# A nanobody against a Streptomyces transcriptional regulator, one mutant at a time

The surface our binder covers is built mostly from helices, with a short loop at one edge. It is mixed ground: a greasy strip, a run of threonines, and charged and polar side chains close by. The target is a transcriptional regulator from Streptomyces, perhaps only one domain of it, and the binder is a nanobody, which reaches out with three loops, CDR1, CDR2 and CDR3. Every structure and every outcome here was computed, not measured, so experiments might tell a different story.

Target sequence: MADNWFGYPAQKHRIHLSQAYTLLGDTTSARAEQEAALALTDAPSVMSRALLALDHAQCQHIDKDPQTAADTATTTWHQLPKGYQNGLVRTRAETLRDALTGRPRDQLTEALST

Starting binder sequence: QVQLVEYGGGSVQAGGYLRLSCVASGSNPILYPMGWYRQAPGKERELVASITIFGGTNYADSVKGRFTISRDNAKNTVYLQMNSLKPEDTAVYYCAAEDFIIPGKEYWGQGTQVTVSS

This is the structural model for those sequences.
């Protein structure tokens, strides 16, 4: 309900910061922005929730937990309605897949081949 | 569909400790925020502790500093470490979960009894 009074939703801002910190490899700040997005009064959209979950997966990979990263990303993909399995969500999942190796990579590759 | 089963309840003396476990099965719970609730006889069910998929935690004021929630994604398990137990902590403790991607449906365990005697 309480959006940024200047017409830019506070949640959209937090989602952008989550991605920025994730790309910088600052997983501590990225997680803080992911939590901040959850604390806002308006429920995040399905797309926003998927993007936050994929940033979280990337953070898990950066923090040296590639199997958990693959599990997070695969679960996100499978829980999404089919109409959402495209665009930016697909691109982020593919970025993580390309950074993974071994079984975690194989798992995410299989999930994305739908 | 996730199924939740609580373990670790029992009877202890005041000042004691217990560790509850909630094991999730069915769907992978990695994207489920989870929490512990309790209900004492004649009282409403209340949130005790919760943990987000990102690891953030929240606690009821009555348990802050005494209880710790944690999760182990590899074991699909959420824990509640309960220290410095008081008779007022006596209740049935329930594990609960909700889907992060498509929220709205809540999943509950059957509960485990915790009894703290003087």
């Amino acid at each position: 309900m309480a959006d940024n009074w200047f017409g830019y939703p506070a949640q959209k801002h937090r989602i952008h910061l989550s991605q920025a910190y994730t790309l910088l490899g600052d997983t501590t700040s990225a997680r803080a922005e992911q939590e901040a997005a959850l604390a806002l009064t308006d429920a995040p959209s399905v797309m926003s929730r998927a993007l936050l979950a994929l940033d979280h997966a990337q953070c898990q990979h950066i923090d040296k937990d590639p199997q958990t990263a693959a599990d997070t990303a695969t679960t996100t993909w499978h829980q999404l309605p089919k109409g959402y399995q495209n665009g930016l969500v697909r691109t982020r999942a593919e970025t993580l897949r390309d950074a993974l190796t071994g079984r975690p990579r194989d798992q995410l590759t299989e999930a994305l081949s739908t | 569909q996730v199924q939740l089963v609580e373990y670790g309840g029992g009877s202890v003396q005041a000042g004691g400790y217990l560790r509850l476990s909630c094991v999730a099965s069915g769907s992978n719970p990695i994207l489920y925020p989870m929490g512990w609730y309790r209900q004492a006889p004649g009282k409403e069910r209340e949130l005790v502790a919760s943990i987000t998929i990102f690891g953030g935690t929240n606690y009821a004021d009555s348990v802050k500093g005494r209880f710790t929630i944690s999760r182990d994604n590899a074991k699909n398990t959420v824990y509640l470490q309960m220290n410095s137990l008081k008779p007022e902590d006596t209740a049935v403790y329930y594990c609960a979960a909700e889907d992060f991607i498509i929220p709205g449906k809540e999943y509950w365990g059957q509960g485990t009894q915790v009894t703290v005697s003087s």

In the starting model, CDR1 lay along the target's D71, T72, T75 and T76. CDR2 met E35, L38, L52 and H56, with F54 as its largest greasy contact. CDR3 covered V46, R49, Q79 and P81. The starting design was the first running best, and each mutant was built on the running best of its moment.

Mutant 1 carried three edits: I30H in CDR1, with I53N and F54I in CDR2. I30 had packed against the target's D71, T72 and T75, the backbone of I53 had hydrogen-bonded to H56, and F54 had sat among Q34, E35, L38, L52 and H56. With the running best as the baseline, the trio was predicted to lower affinity for the target by a wide margin, so the starting design stayed. The model found no trustworthy placement, so new contacts can't be read. A likely factor is lost greasy surface, since two of the edits brought in polar side chains.

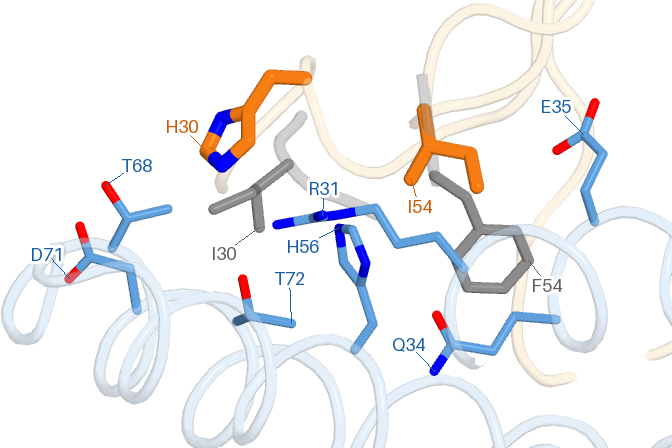
Close-up of I30H and F54I near the target's R31, Q34, E35, H56, T68, D71 and T72, with old side chains gray, new ones orange and target residues blue. Here and below, any dashes link polar atoms that lie close in one sampled model; the text counts only contacts that most of the models share.

Mutant 2 combined F54I in CDR2 with F100Q and P103L in CDR3. F54 had the contacts just described. F100 had packed on the target's L38 and R49, with a backbone hydrogen bond to R49, and P103 had also leaned on R49. Assuming the binder acquired all three, the complex with the target was predicted to be far less stable, and the starting design stayed. Again no dependable pose emerged. Two aromatic rings had gone at once, which probably hurt, though the edits can't be separated.

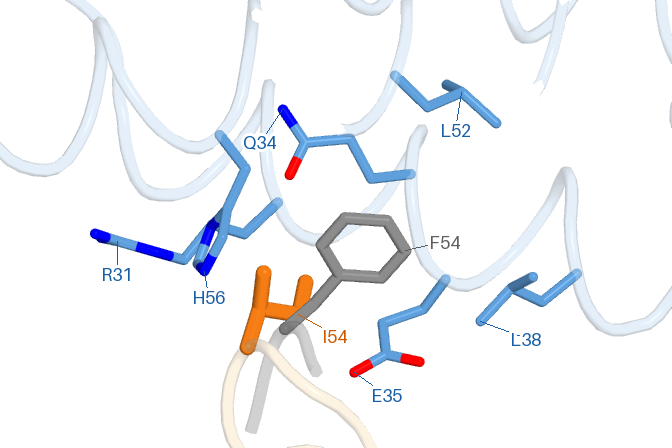
Close-up of F54I, laid onto the earlier design's pose, near the target's R31, Q34, E35, L38, L52 and H56.

Mutant 3 was a single edit in CDR2, G56L. G56 has no side chain, and its backbone had hydrogen-bonded to the target's E35. Once G56L was in the sequence, affinity was predicted to be lower, and the edit was dropped. The hydrogen bond survived and the leucine even packed on E35, so the contacts don't explain the loss. Perhaps greasy bulk beside a charged residue paid poorly.

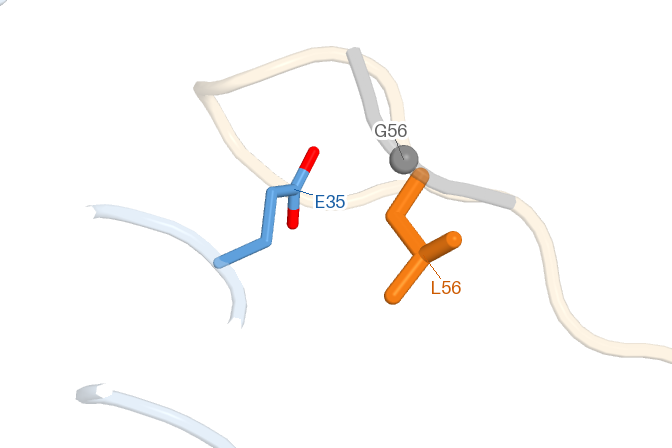
Close-up of G56L near the target's E35.

Mutant 4 brought P29I in CDR1, with I102F and E106P in CDR3. Only I102 had a steady contact, packing on the target's V46 and P81. Set against the running best, the variant's predicted binding to the target was superior, and all three edits were carried forward. F102 still packed on V46 and P81, while neighboring F100 gained A53 and I101 exchanged Q79 for A50. A larger aromatic side chain at 102 may have helped, but the three edits came as a set.

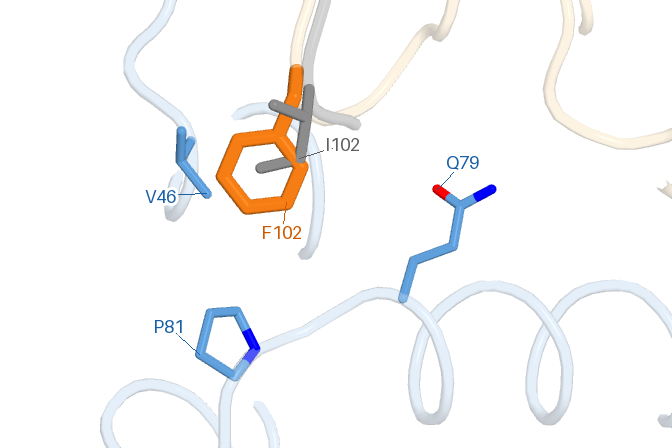
Close-up of I102F near the target's V46, Q79 and P81.

Mutant 5 stayed within CDR3: I101V, F102I and P106Q. I101 had packed on the target's R49 and A50, F102 on V46 and P81, and P106 had touched nothing steadily. The predicted binding call for this set against the target was a heavy loss, and the running best held. V101 moved to T76, Q79 and L80, with a backbone hydrogen bond to Q79, while I102 kept V46 and P81. Both greasy side chains had been trimmed, which probably mattered.

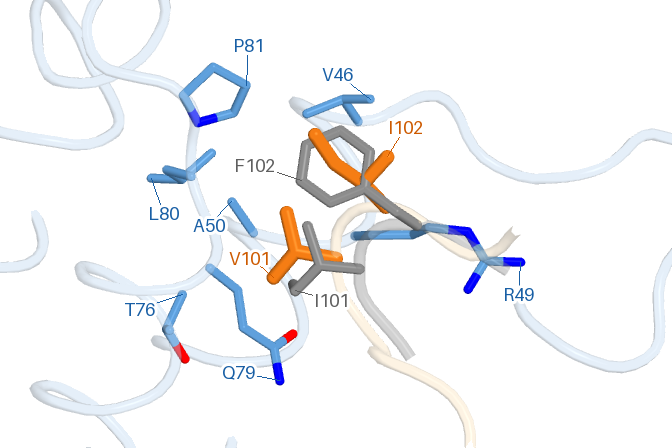
Close-up of I101V and F102I near the target's V46, R49, A50, T76, Q79, L80 and P81.

Mutant 6 spread its edits over all three loops: N28T, G56Y and D99W. N28 had only grazed the target's T75, D99 had only grazed Q79, and G56 had its backbone bond to E35. The variant was predicted to bind the target worse, probably, and none of the edits was kept. Y56 gave up that backbone bond, packed on R31 and E35, and hydrogen-bonded to the backbone of A32. T28 packed on T75, W99 still only grazed Q79, and T52 lost L38. New contacts evidently didn't guarantee a gain.

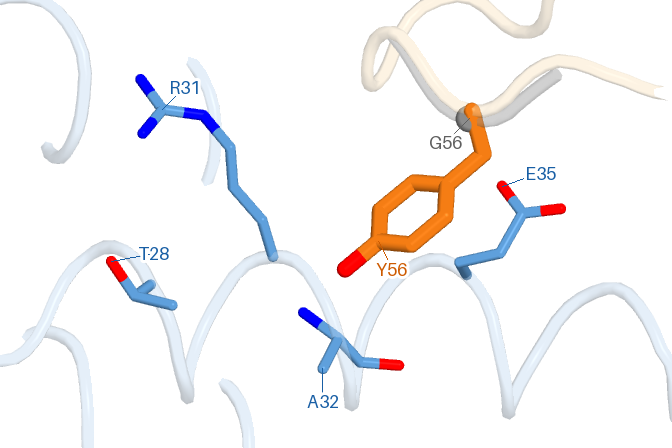
Close-up of G56Y near the target's T28, R31, A32 and E35.

Mutant 7 rewrote CDR1 with I30Y, L31K and Y32I. I30 had packed on the target's D71, T72 and T75, L31 on T75 and T76, and Y32 on nothing steady. With the running best as the baseline, these edits were predicted to lower affinity for the target severely, and they were dropped. The pose was unreliable, so no new contacts can be claimed. A charged lysine replacing greasy L31 is one plausible problem.

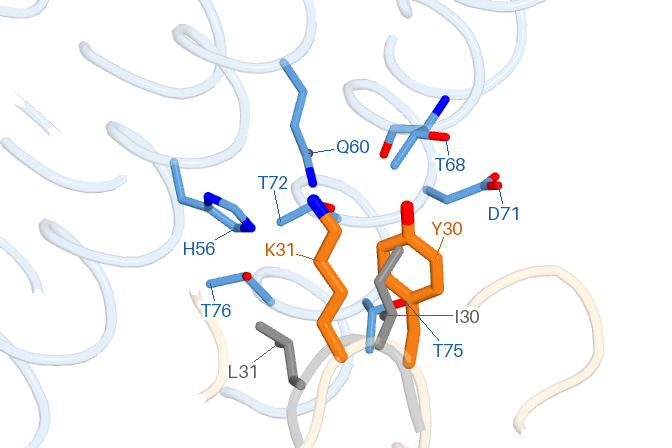
Close-up of I30Y and L31K, laid onto the earlier design's pose, near the target's H56, Q60, T68, D71, T72, T75 and T76.

Mutant 8 paired P33A in CDR1 with D99N and I101L in CDR3. P33 had made no steady contact, D99 had grazed the target's Q79, and I101 had packed on R49 and A50. Assuming the binder acquired these edits, the complex with the target was predicted to be more stable, and all three were carried forward. N99 now hydrogen-bonded to Q79, and L101 reached R49, A50, T76, Q79 and L80, although F102 let go of P81. Leucine's wider contact is a likely contributor, not an isolated one.

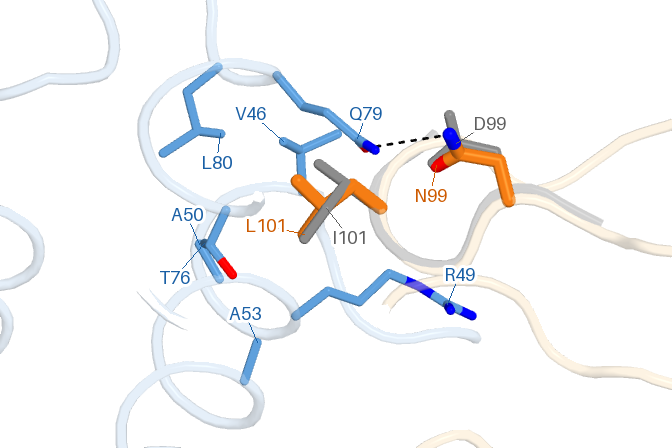
Close-up of D99N and I101L near the target's V46, R49, A50, A53, T76, Q79 and L80.

Mutant 9 held Y32H in CDR1, plus L101S and F102L in CDR3. Y32 had no steady contact, L101 had its five neighbors on the target, and F102 packed on V46. Once these edits were in the sequence, affinity was predicted to be much lower, and the running best was unchanged. S101 kept only a hydrogen bond to Q79, L102 touched nothing steadily, N99 lost its bond to Q79, and F100 lost A53. Small, polar serine probably couldn't replace leucine's greasy cover.

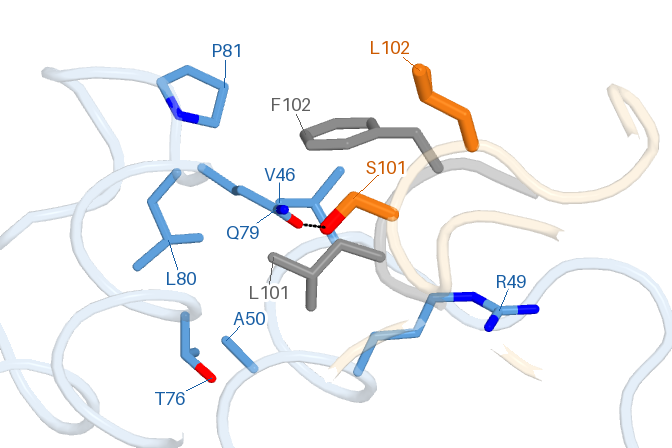
Close-up of L101S and F102L near the target's V46, R49, A50, T76, Q79, L80 and P81.

Mutant 10 made three CDR3 edits: N99D, L101I and F102I. N99 had hydrogen-bonded to the target's Q79, L101 had packed on R49, A50, T76, Q79 and L80, and F102 on V46. Set against the running best, the variant's predicted binding to the target was inferior, and the edits were dropped. D99 only grazed Q79, I101 packed on Q79 alone, and I102 swapped V46 for P81. The shrunken contact of residue 101 fits the loss, though all three edits could share it.

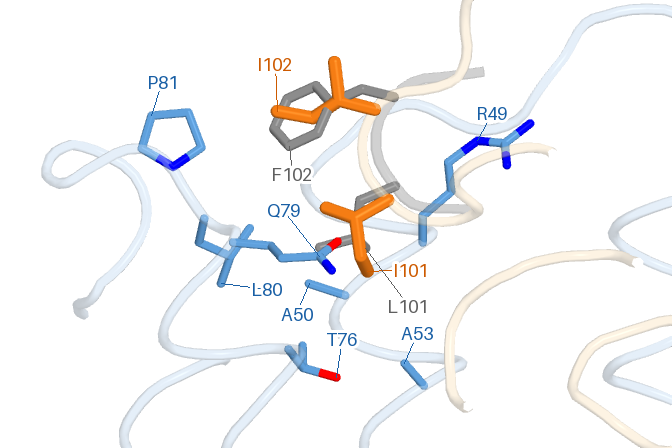
Close-up of L101I and F102I near the target's R49, A50, A53, T76, Q79, L80 and P81.

Mutant 11 joined N28Q in CDR1, F54W in CDR2 and L101Q in CDR3. N28 had grazed the target's T75, F54 had packed on Q34, E35, L38, L52 and H56, and L101 had its broad greasy contact. The predicted binding call against the target was a large loss, and the running best held. W54 gained R31 and a hydrogen bond to Q34 but lost L38 and L52. Q101 kept only T76, and Q28 still just grazed T75. Polar glutamine probably suited the greasy site at 101 badly.

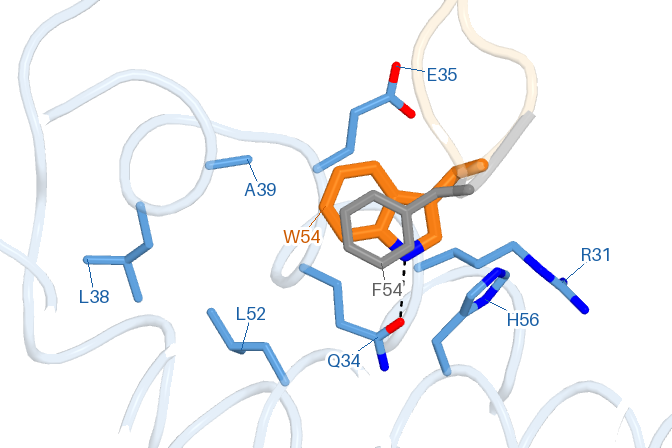
Close-up of F54W near the target's R31, Q34, E35, L38, A39, L52 and H56.

Mutant 12 was a lone CDR1 edit, Y32L, at a position with no steady contact on the target. The variant was predicted to bind the target about equally, probably, and the running best was left as it was. L32 made no steady contact either, so a near-neutral result is unsurprising.

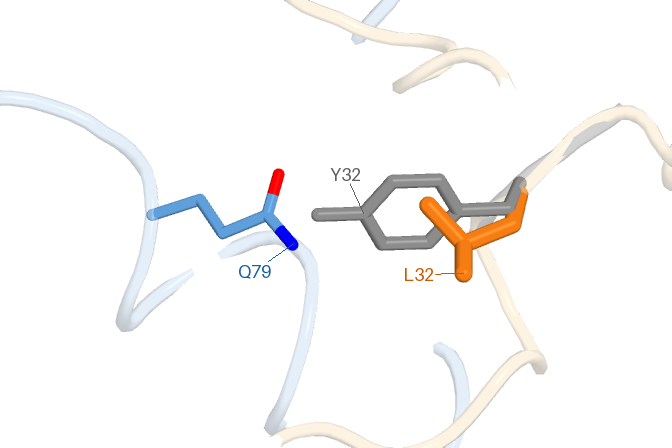
Close-up of Y32L near the target's Q79.

Mutant 13 took N28Y in CDR1, F54L in CDR2 and F102W in CDR3. N28 had grazed the target's T75, F54 had its five packing partners, and F102 packed on V46. With the running best as the baseline, the set was predicted to lower affinity for the target, and it was not kept. W102 actually gained P81 and a hydrogen bond to the backbone of Q79. L54, however, lost L52, and Y28 still only grazed T75. Losing the ring at 54 may have outweighed the gains at 102.

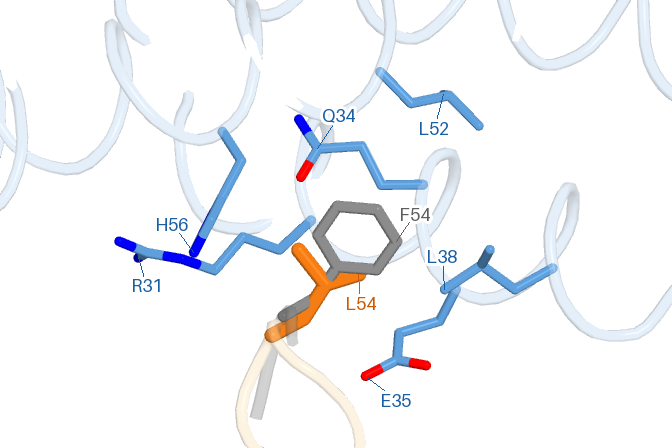
Close-up of F54L near the target's R31, Q34, E35, L38, L52 and H56.

Mutant 14 was one CDR3 edit, F100Y. F100 had packed on the target's L38, R49 and A53, with a backbone hydrogen bond to R49. Assuming the binder acquired F100Y, the complex with the target was predicted to be more stable, and the edit was carried forward. Y100 dropped A53 but kept L38, R49 and the backbone bond, while its side chain added a hydrogen bond to the backbone of R49. Tyrosine keeps the aromatic ring and adds a hydroxyl, which likely accounts for the gain.

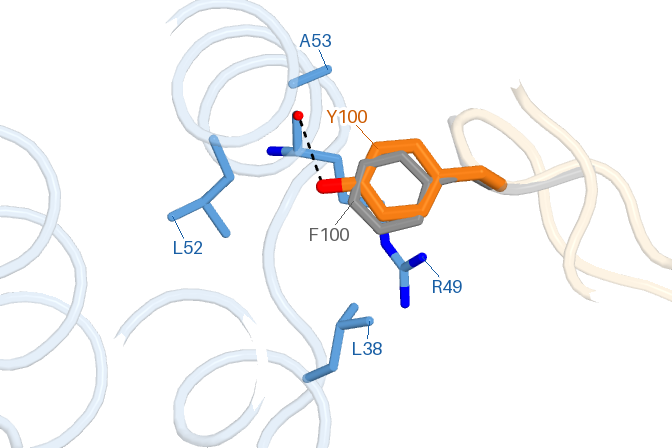
Close-up of F100Y near the target's L38, R49, L52 and A53.

Mutant 15 changed three neighbors in CDR3: Y100S, L101F and F102M. Y100 had the contacts just listed, L101 packed on the target's R49, A50, T76, Q79 and L80, and F102 on V46. Once the edits were in the sequence, affinity was predicted to be far lower, and the running best stayed. S100 kept only its backbone bond to R49, F101 shifted to L38, R49 and A53, and M102 merely grazed Q79. N28 and T52 lost contacts too. Losing the aromatic ring at 100 is a likely part of the damage.

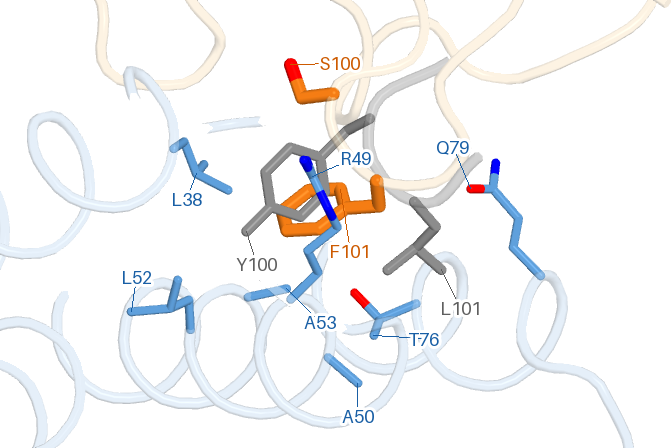
Close-up of Y100S and L101F near the target's L38, R49, A50, L52, A53, T76 and Q79.

Mutant 16 returned to CDR1 with N28S, I30Y and L31F. N28 had hydrogen-bonded to the target's T75, I30 had packed on D71, T72 and T75, and L31 on T75 and T76. Set against the running best, the variant's predicted binding to the target was far inferior, and the edits were dropped. S28 lost its contact and Y30 was reduced to T72, by packing and a hydrogen bond. F31 spread onto A53, T75, T76 and Q79, yet I53 lost its backbone bond to H56. The larger rings may have disturbed a loop that already fitted.

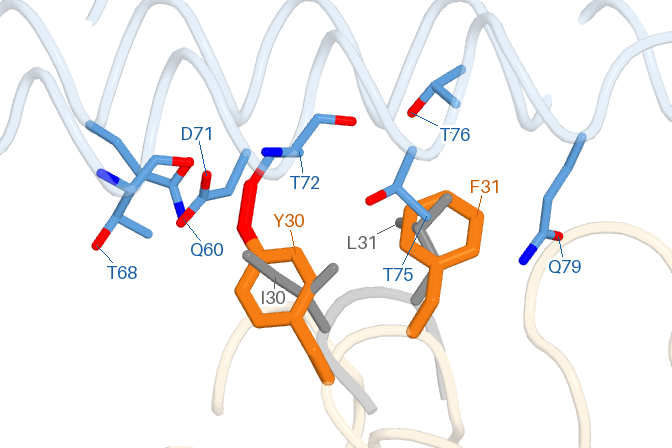
Close-up of I30Y and L31F near the target's Q60, T68, D71, T72, T75, T76 and Q79.

Mutant 17 set I53F in CDR2 beside F102R and P103F in CDR3. I53 had its backbone bond to the target's H56, F102 packed on V46, and P103 on R49. The predicted binding call against the target was a large loss, and the running best held. F53 packed on A53, H56 and T72 but lost the backbone bond. R102 exchanged V46 for a hydrogen bond to the backbone of Q79, and F103 still packed on R49. A charged arginine was probably a poor stand-in for a greasy ring at 102.

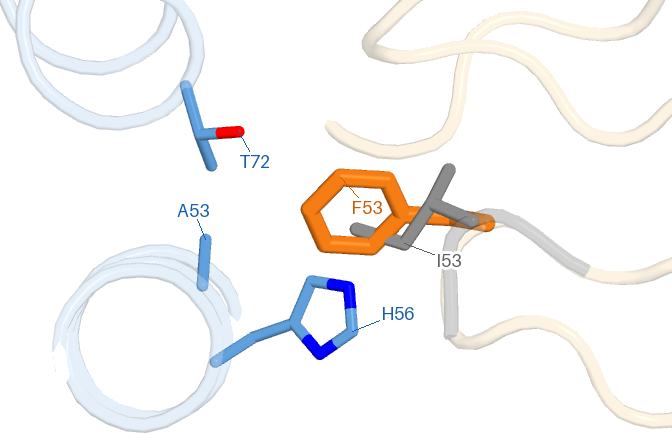
Close-up of I53F near the target's A53, H56 and T72.

Mutant 18 combined I53N in CDR2 with L101Q and F102T in CDR3. I53 had its backbone bond to the target's H56, L101 its broad packing, and F102 its contact with V46. The variant was predicted to bind the target much worse, probably, and the running best was unchanged. No reliable pose came back, so the new contacts are unknown. Three greasy side chains had become polar, a likely cause taken together.

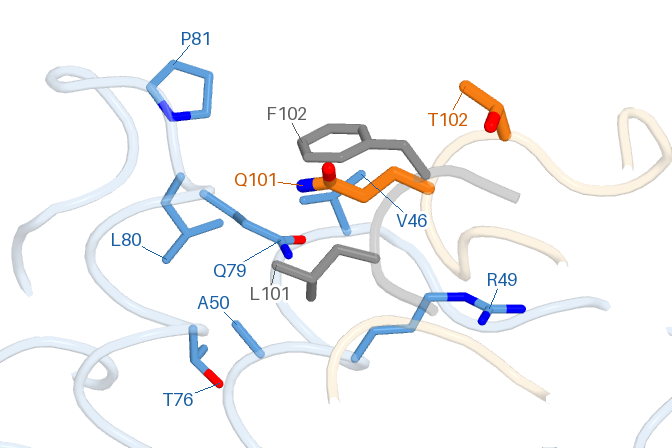
Close-up of L101Q and F102T, laid onto the earlier design's pose, near the target's V46, R49, A50, T76, Q79, L80 and P81.

That left mutant 14 as the overall best, predicted to bind far better than the starting design. It differed from the start by P29I, P33A, D99N, F100Y, I101L, I102F and E106P.

Final binder sequence: QVQLVEYGGGSVQAGGYLRLSCVASGSNIILYAMGWYRQAPGKERELVASITIFGGTNYADSVKGRFTISRDNAKNTVYLQMNSLKPEDTAVYYCAAENYLFPGKPYWGQGTQVTVSS

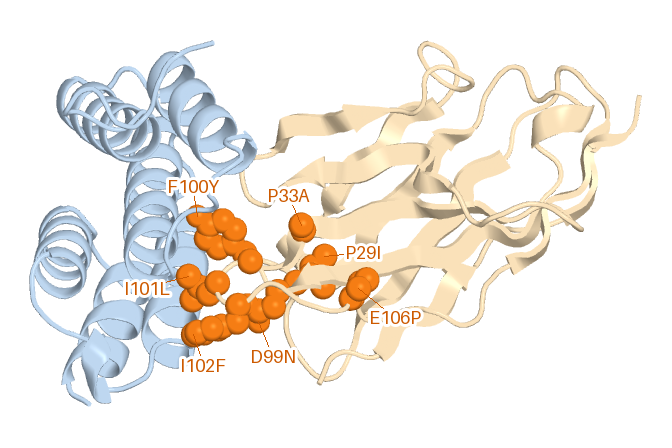
The whole final complex, with the target pale blue, the binder pale orange, and the side chains that differ from the start shown as orange spheres.

So what did this target want, as far as the predictions go? They favored an aromatic side chain at 100, and tyrosine over phenylalanine, the clearest lesson because F100Y was tested alone. At 101 they favored leucine, which covered the target's R49, A50, T76, Q79 and L80; valine, isoleucine, serine, glutamine and phenylalanine all sat in losing sets. Phenylalanine at 102, near V46, belonged to a winning set, and no replacement improved on it, though none was tried alone. Asparagine at 99 could hydrogen-bond to Q79, but its own share is unproven.

In CDR2, the predictions favored keeping F54 against L38 and L52, and leaving G56 bare: leucine alone there was worse, and tyrosine was in a losing set. I53 and T52 held hydrogen bonds to H56 and E35; both replacements at I53 came in losing sets, and T52 was never changed. In CDR1, N28, I30 and L31 suited the threonine-rich stretch as they were, again judging only from combined edits, while Y32 tolerated leucine. The things to avoid, on these predictions, are polar or charged side chains where CDR3 meets greasy ground, and added bulk at G56. A longer list of contacts was no promise of tighter binding.